Student: This site has an aspartate exposed on a helix, beside a patch of alanines. What protein is it, and what do we start from?

Tutor: The target is an aminomethyltransferase folate-binding domain-containing protein from Alphaproteobacteria, possibly just one domain of it. Every structure and binding outcome here comes from a model, not a measurement.

Student: The target sequence is: MDFVKRDPPRRFTVGAAGQIELSDCGTVRLDADEQVTFHSVSGGTETAFDVTRKSFGYYASNSLNGTLPRQGLRPALCRNEAHGLLYMLFVEKGKEADYAAYLDAEGMVHLGWLDAINAMRFPAQKP

The starting binder, a nanobody, is: DVQLQASGGGSVQAGGSLRLSCVASQNLDSFFWMGWYRQVPGSQRERVALIANDSANYAGSVEGRFTISRDNAKNSIYLQMNNLKPEDSAVYYCRASIMRPYWGQGTQVTVSS

Computed backbone of the complex, before any changes:
């Protein structure tokens, strides 16, 4: 694997009101059967997930109802209501209200938890 | 259709306390999250507090003074407001969210110096 670090990071803005600043820290290049772990510590809590390159594409994460929850993350599906785009987000356990506040600020709707497929709600199309 | 009934507003002096209540027409487990918003005339509604499962999120201006909670048996959420300040004066609205927002009718909170 190869990591092309950008130092200093490139800064740019996103979000519905253009108020979210991000840092582009670089690019990870993976060959087949190579894996990287994304790791974070926030408020003393550790979370992690893995991305694995395969010949057909990627395992974008660990198992959604197995390893990912054991690593402190819960997979959510949500939709931006302004343009209908779908996003998969990994929400830290205990931070569901922070995630809800983010959705509210960004005009997004929680569609369900991907680790609980039987409890997922799919909206009916409405004119 | 979901209906939300807010209550518990009133007048209080600075430093005082109030407890707001919001009763939903259905079980709270049917919502992803609920919360309280407030609005002063001429301004946009601002988020005050949200509750989802066992977690809460607060606006910085109320953190440490306000507490959101829920009681599933009564289909209700609450906002305990302590150490109230004149700038907390507003109409307080409860909100519930699944695929779209549902709003209560609002309850007036007035804090005098």
């Amino acid at each position: 694997m190869d990591f092309v670090k950008r130092d200093p990071p490139r800064r740019f803005t996103v979000g519905a009101a253009g108020q979210i600043e991000l840092s582009d820290c670089g690019t990870v290049r993976l060959d087949a059967d190579e894996q990287v772990t994304f790791h974070s510590v926030s408020g003393g809590t550790e979370t992690a997930f893995d991305v694995t390159r395969k010949s057909f594409g990627y395992y974008a994460s660990n198992s959604l109802n197995g390893t990912l929850p054991r690593q402190g993350l819960r997979p959510a599906l949500c939709r931006n209501e302004a343009h209908g785009l779908l996003y998969m987000l990994f929400v830290e356990k205990g931070k569901e209200a922070d995630y809800a506040a983010y959705l509210d600020a960004e005009g997004m709707v929680h569609l369900g938890w991907l680790d609980a497929i039987n409890a997922m709600r799919f909206p009916a199309q409405k004119p | 259709d979901v209906q939300l009934q807010a209550s518990g507003g009133g007048s209080v002096q600075a430093g005082g306390s109030l407890r707001l209540s919001c009763v939903a027409s259905q079980n709270l487990d049917s919502f992803f999250w609920m919360g309280w918003y407030r609005q002063v005339p001429g301004s946009q509604r601002e988020r005050v507090a949200l509750i989802a499962n066992d977690s809460a999120n607060y606006a910085g201006s109320v953190e440490g003074r306000f507490t959101i909670s829920r009681d599933n048996a009564k289909n209700s959420i609450y906002l305990q407001m302590n150490n109230l300040k004149p700038e907390d004066s507003a109409v307080y609205y409860c909100r519930a969210s699944i695929m779209r927002p549902y709003w209560g009718q609002g309850t007036q909170v007035t804090v005098s110096s």

How do they meet?

Tutor: Numbering runs sequentially along each chain, without an antibody scheme. That aspartate, target Asp104, forms salt bridges with binder Arg47 and Arg95 and a hydrogen bond with Tyr37. The binder's CDR1 and CDR2 loops cover the helix around target Ala97, Ala100 and Ala101, while CDR3 reaches target Leu111, Arg121 and Pro123.

Student: What does N53D, in CDR2, do to the predicted strength of the complex?

Tutor: Nothing notable. Binder Asn53 only grazes target Glu96, and aspartate puts a like charge near it without finding a partner. We keep the starting design.

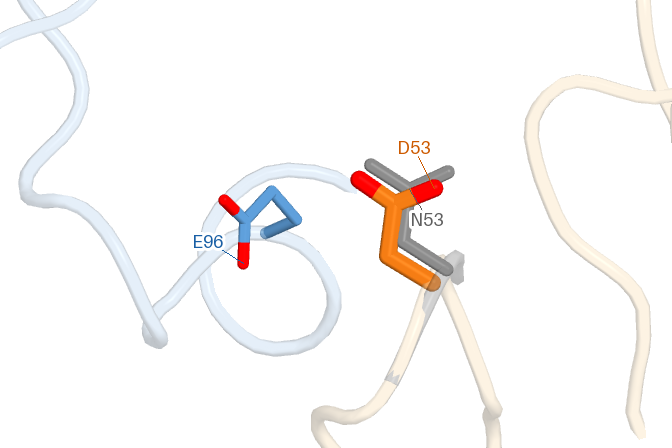
N53D beside target Glu96, with old side chains gray, new ones orange and target residues blue. These views use one predicted model apiece and draw its polar contacts as dashes; a bond that most other predictions lack is treated as absent in the text.

Student: Is L50I+N53E, both in CDR2, an upgrade?

Tutor: Yes, a predicted upgrade, and both changes carry forward. Binder Ile50 adds target Ala97 to the Ala100 and Ala101 that leucine covered. Glu53, longer than aspartate, reaches a salt bridge with target Arg74. Either could explain the gain, which comes although binder Arg47 loses Ala101 and Asp104.

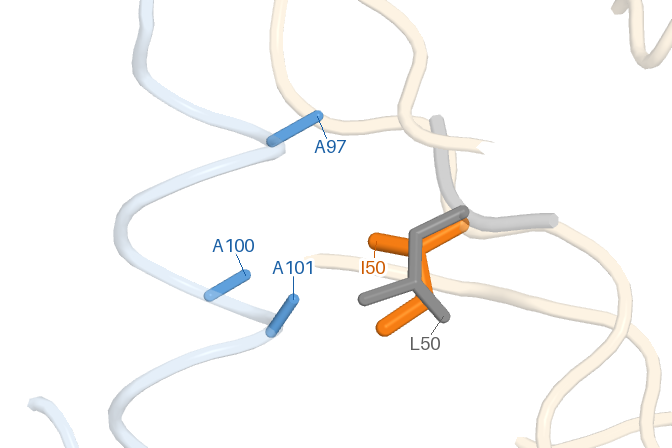
L50I with target Ala97, Ala100 and Ala101.

Student: Does S30D+F32Y+E53L+I98T leave the predicted affinity intact?

Tutor: Yes, it is intact, though we keep none of these. Binder positions 30 and 98 let go of target Arg121, and Leu53 cannot pair with Arg74. In CDR1, Phe32 lay against target Tyr99, Ala100, His110 and Trp113; tyrosine retains His110 and hydrogen-bonds to the Leu111 backbone. Binder Trp33 trades target Asp104 for Tyr99, Leu103 and His110, perhaps compensating.

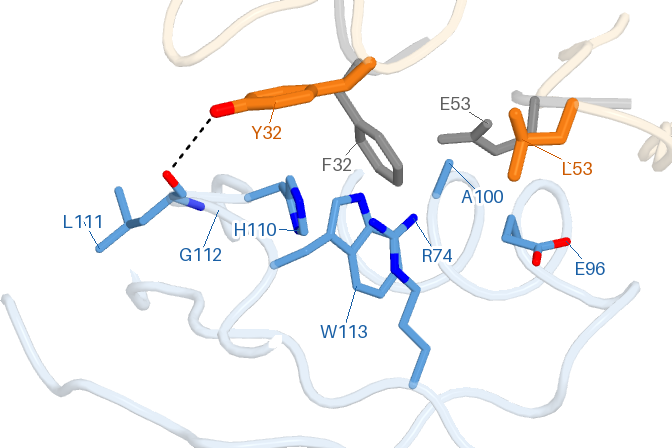
F32Y+E53L with target Arg74, Glu96, His110 and Leu111.

Student: Would S55T+P101L bind better or worse than the best design so far?

Tutor: Far worse, the model predicts. In CDR2, Thr55 touches target Gly94 and keeps serine's hydrogen bond to the Ala97 backbone, but loses those to Glu96. In CDR3, Leu101 reaches target Val109, where proline had no steady contact, while Ile98 leaves target Arg121. The losses may outweigh the new packing.

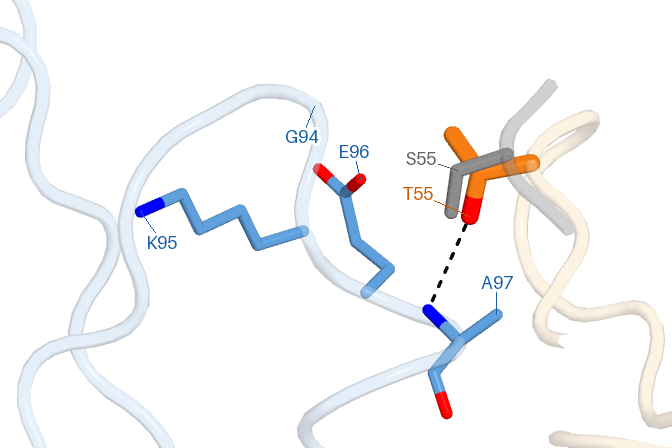
S55T with target Gly94, Glu96 and Ala97.

Student: If I50F+A52N were adopted, would it be worth keeping?

Tutor: No, predicted binding declines sharply, and the model cannot place the binder reliably. Binder Ile50 and Ala52 lie against the target helix, Ala52 at Glu96 and Ala97, so larger side chains may not fit.

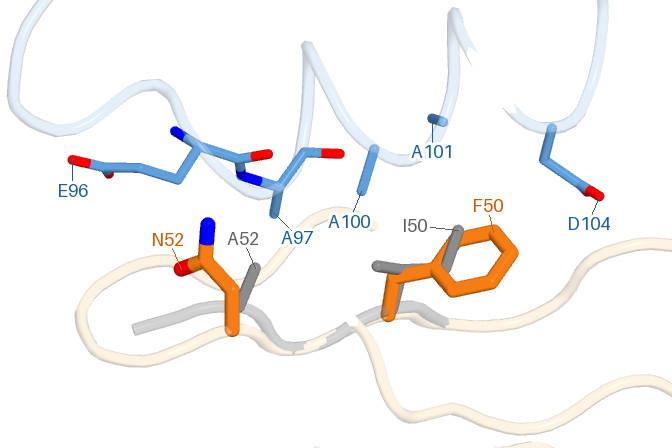
I50F+A52N laid onto the earlier pose, with target Glu96, Ala97, Ala100 and Ala101.

Student: What does F32D+I50F+S55E+R95W do to the complex?

Tutor: It weakens it greatly in the prediction, leaving no trustworthy pose. Charge replaces the binder's Phe32 ring, position 50 grows, Glu55 would sit near target Glu96, and Trp95 cannot form a salt bridge with Asp104. Any of these could be responsible.

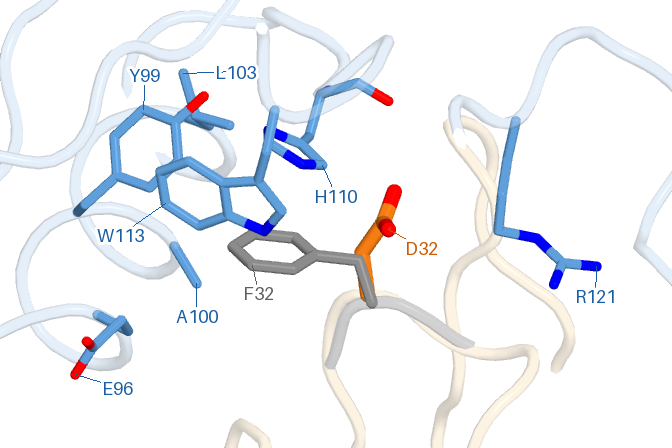
F32D laid onto the earlier pose, with target Tyr99, Ala100, His110 and Trp113.

Student: Is S55Y+R95K an upgrade?

Tutor: No, a predicted downgrade. Binder Lys95 preserves the salt bridge to target Asp104. Tyr55 rests on target Gly94 and Glu96 but loses serine's hydrogen bonds, and Ile50 slips off Ala97. That points to position 55, without clearing the lysine.

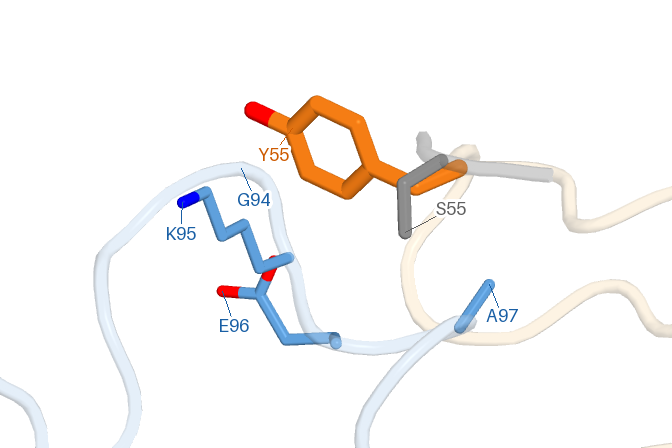
S55Y with target Gly94, Glu96 and Ala97.

Student: Does S30N+I50T+E53Y+N57H leave affinity intact?

Tutor: No, predicted affinity drops steeply, and the pose is uncertain. Binder Thr50 offers the alanines less nonpolar surface, Tyr53 has no charge for target Arg74, and His57 replaces the asparagine that hydrogen-bonds to target Asp98. Their effects cannot be separated.

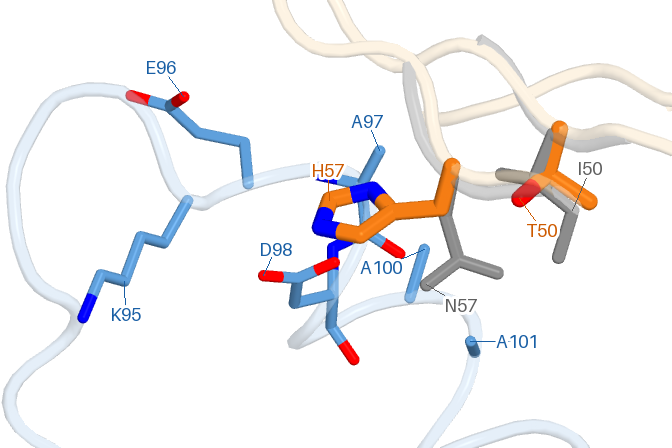
N57H+I50T laid onto the earlier pose, with target Ala97, Asp98, Ala100 and Ala101.

Student: Would I98D, in CDR3, bind better or worse than the best design so far?

Tutor: Better, by prediction, so it carries forward. Binder Ile98 lay against target Arg121, whereas aspartate only brushes His110. No new salt bridge appears, and the contacts don't explain the gain.

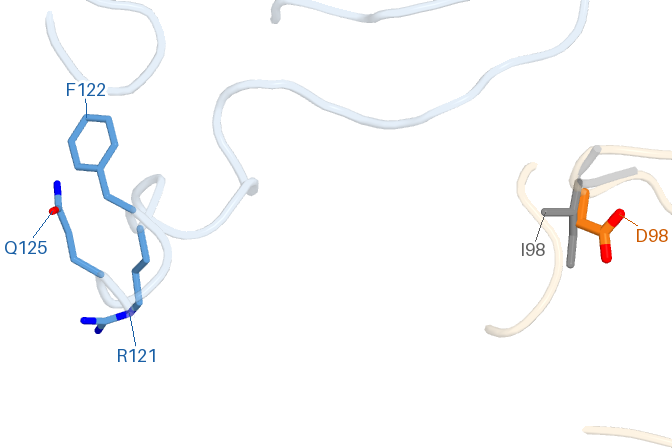
I98D with target Arg121, Phe122 and Gln125.

Student: Would A56I, in CDR2, be worth keeping?

Tutor: Not especially; predicted binding barely changes, so we leave it. Either side chain only skims target Ala97 and Asp98, and binder Glu53 and Ser55 merely reshuffle their contacts around target Gly94 and Glu96.

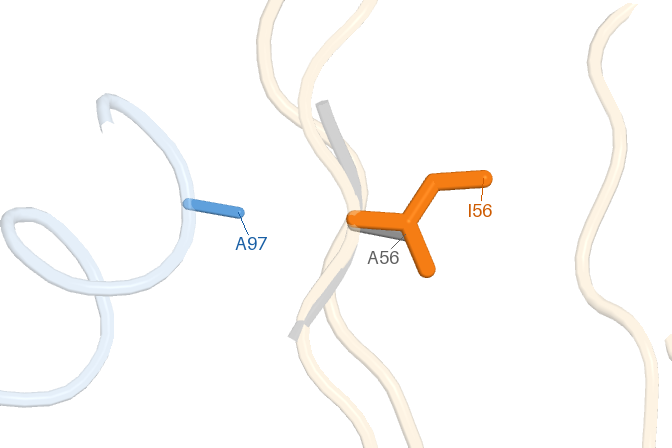
A56I beside target Ala97.

Student: What does S55T+A56I+M99Q+P101L do to the complex?

Tutor: It strengthens it, according to the model, and all four changes carry forward. Binder Met99 was touching only target Leu111; glutamine's amide hydrogen-bonds to the backbone of Leu111, Arg121 and Phe122, and the side chain also meets Pro123. Leu101 reaches target Val109, Thr55 holds the Glu96 and Ala97 backbone, Ile56 stays peripheral, and Glu53 gains a hydrogen bond to target Trp113. S55T+P101L fared badly earlier, so their surroundings evidently matter.

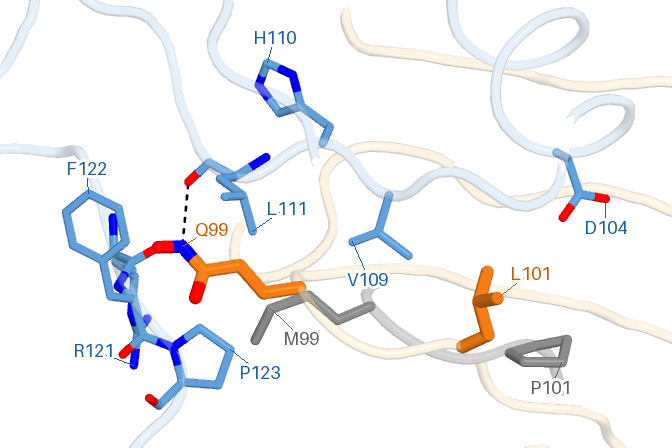
M99Q+P101L with target Val109, Leu111, Arg121, Phe122 and Pro123.

Student: Is E53R+D98G an upgrade?

Tutor: No, the prediction is a downgrade. Binder Arg53 gives up target Arg74 and Trp113, as suits a reversed charge. Gly98 has no steady contact, and neighbouring Gln99 loses its hydrogen bonds to target Leu111 and Arg121, perhaps because glycine loosens the loop.

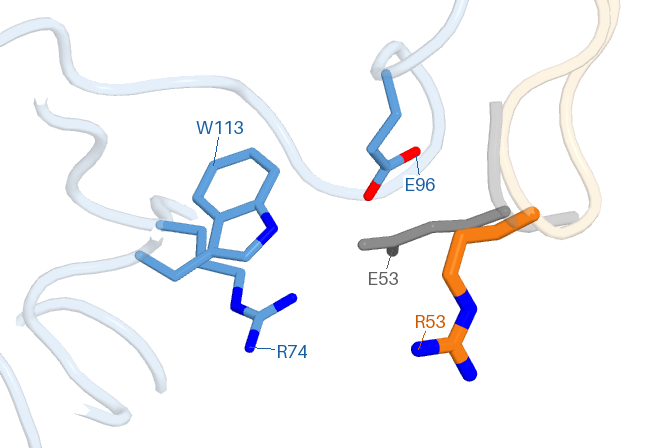
E53R with target Arg74, Glu96 and Trp113.

Student: Does A52R leave affinity intact?

Tutor: No, predicted affinity drops a long way. Arginine touches target Glu96 and Ala97 just as alanine did, but binder Phe32 loses Ala100 and Glu53 loses its bridge to Arg74. The extra bulk probably displaces its neighbours.

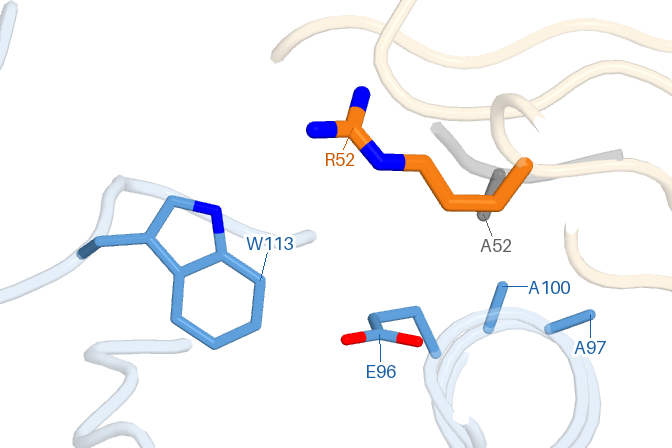
A52R with target Glu96, Ala97, Ala100 and Trp113.

Student: Would F32M+T55E+Q99M+L101S bind better or worse than the best design so far?

Tutor: Much worse in the model, with no dependable pose. The binder gives up its ring at 32, its hydroxyl at 55, its amide at 99 and the leucine against target Val109. That disturbs every CDR, so no single change takes the blame.

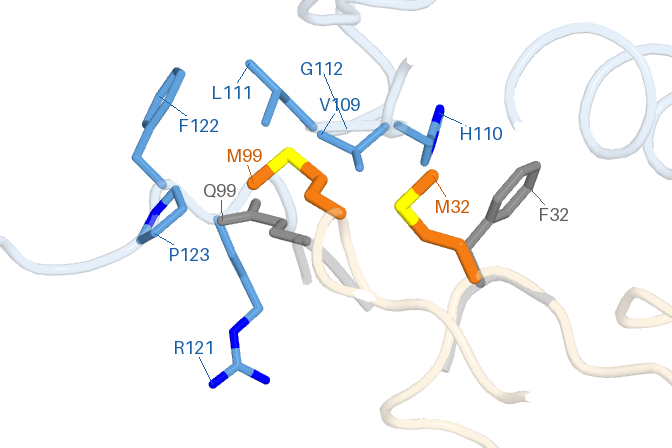
Q99M+F32M laid onto the earlier pose, with target His110, Leu111, Arg121 and Phe122.

Student: Would Q99A be worth keeping?

Tutor: Not especially; predicted binding hardly moves, and glutamine stays. Binder Ala99 loses the hydrogen bonds and only brushes target Leu111, Pro123 and nearby residues. So those bonds appear dispensable, and we cannot credit them with the earlier gain.

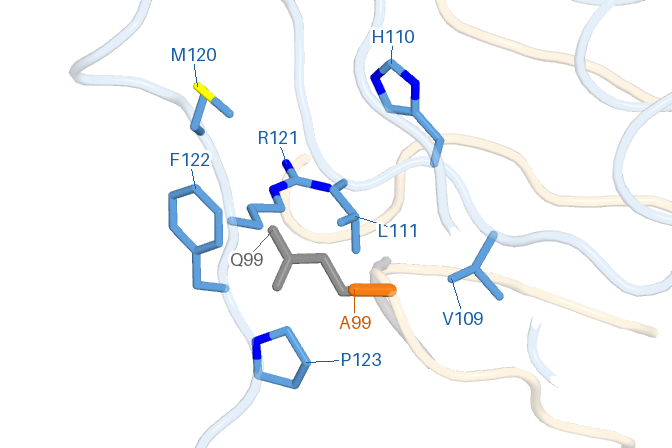
Q99A with target Leu111, Arg121, Phe122 and Pro123.

Student: What does I50N+E53D+T55N+L101V do to the complex?

Tutor: It is predicted to weaken it severely, and no convincing pose emerges. Binder Asn50 would put a polar group on the target's alanines, Asp53 may fall short of Arg74, Asn55 replaces the hydroxyl at the helix, and Val101 has less reach toward Val109. Each is a plausible cost.

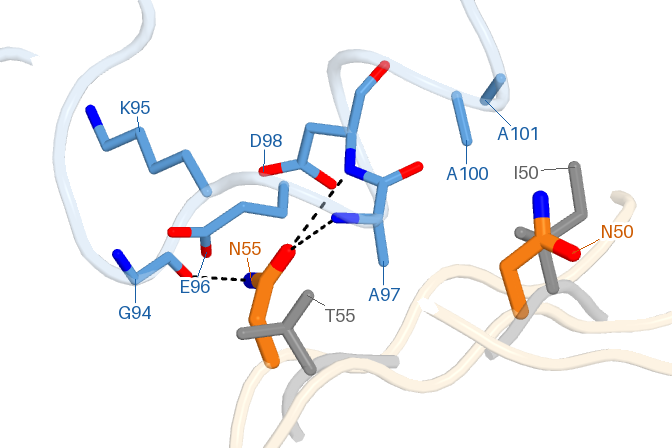
T55N+I50N with target Gly94, Glu96, Ala97, Ala100 and Ala101.

Student: Is I50L+D98E+Q99M+L101P an upgrade?

Tutor: No, a large predicted downgrade. Binder Leu50 loses target Ala97, Met99 keeps only Leu111, and Pro101 leaves Val109. Glu98 grazes His110 as aspartate did, and binder Tyr37 gains packing against Asp104. Since alanine is tolerated at 99, the missing hydrogen bonds alone are an unlikely explanation.

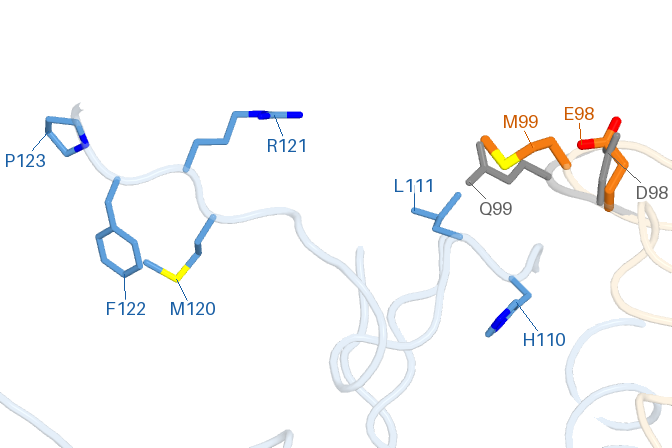
Q99M+D98E with target His110, Leu111, Arg121 and Phe122.

Student: Does F32N+A52L+I56L+N57Q leave affinity intact?

Tutor: No, predicted affinity falls heavily, and the model settles on no reliable pose. Binder Asn32 lacks the ring, Leu52 adds bulk against the helix, and Gln57 lengthens the partner of target Asp98. Position 56 hardly touches the target, making it the least likely cause.

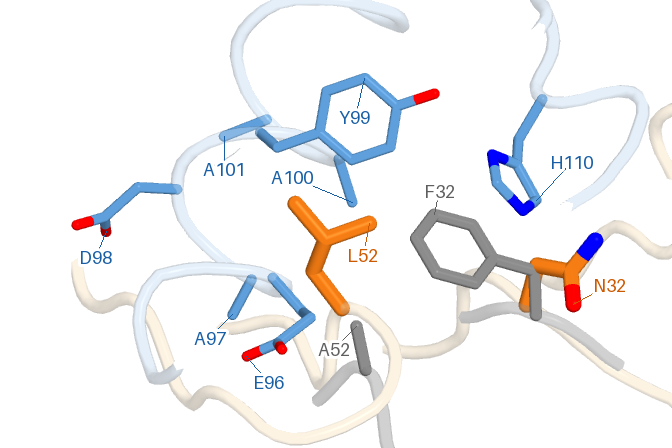
F32N+A52L laid onto the earlier pose, with target Glu96, Ala97, Tyr99, Ala100 and His110.

Student: Would R95Y, in CDR3, bind better or worse than the best design so far?

Tutor: Far worse, the model says, and it cannot position the binder with confidence. Binder Arg95 lies against target Asp104 and pairs with its charge, which tyrosine cannot do. As a lone change, this suggests the salt bridge is an anchor.

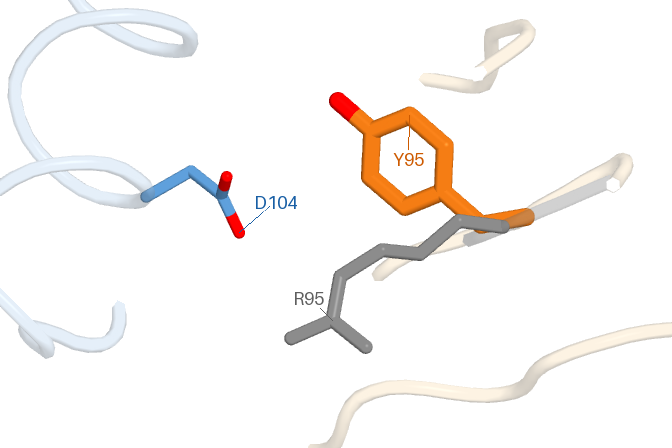
R95Y laid onto the earlier pose, with target Asp104.

Student: Which design comes out best overall?

Tutor: The one from round 11, carrying L50I+N53E+S55T+A56I+I98D+M99Q+P101L. It has a confidently modelled interface and is predicted to bind far better than the start.

Its sequence is: DVQLQASGGGSVQAGGSLRLSCVASQNLDSFFWMGWYRQVPGSQRERVAIIAEDTINYAGSVEGRFTISRDNAKNSIYLQMNNLKPEDSAVYYCRASDQRLYWGQGTQVTVSS

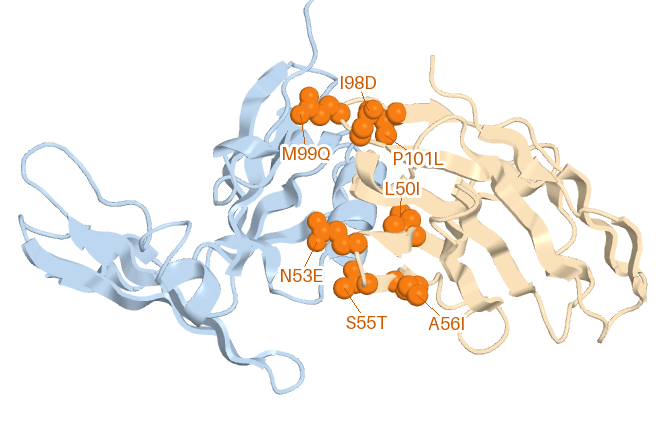
The final complex, with the target pale blue, the binder pale orange and side chains that differ from the start as orange spheres.

Student: So what does this target want from a binder?

Tutor: The predictions favor a positive side chain at binder position 95 for target Asp104, with Tyr37 hydrogen-bonding alongside. They favor a close fit on the helix: a small residue at 52, isoleucine at 50 over the alanines, a small hydroxyl at 55 for the backbone, and asparagine at 57 for target Asp98. An aromatic at 32 suits the patch around target His110. Much of this rests on combined changes, with positions 52 and 95 the clearest cases.

At the edges, the predictions favor aspartate at binder 98 and go well with glutamate at 53 toward target Arg74, though that bridge is not indispensable. Leucine at 101 can reach target Val109 in the right context, while 56 and 99 both accept alanine. They argue against bulk at 52 or 55, polar or aromatic replacements at 50, and removing the positive charge that faces Asp104.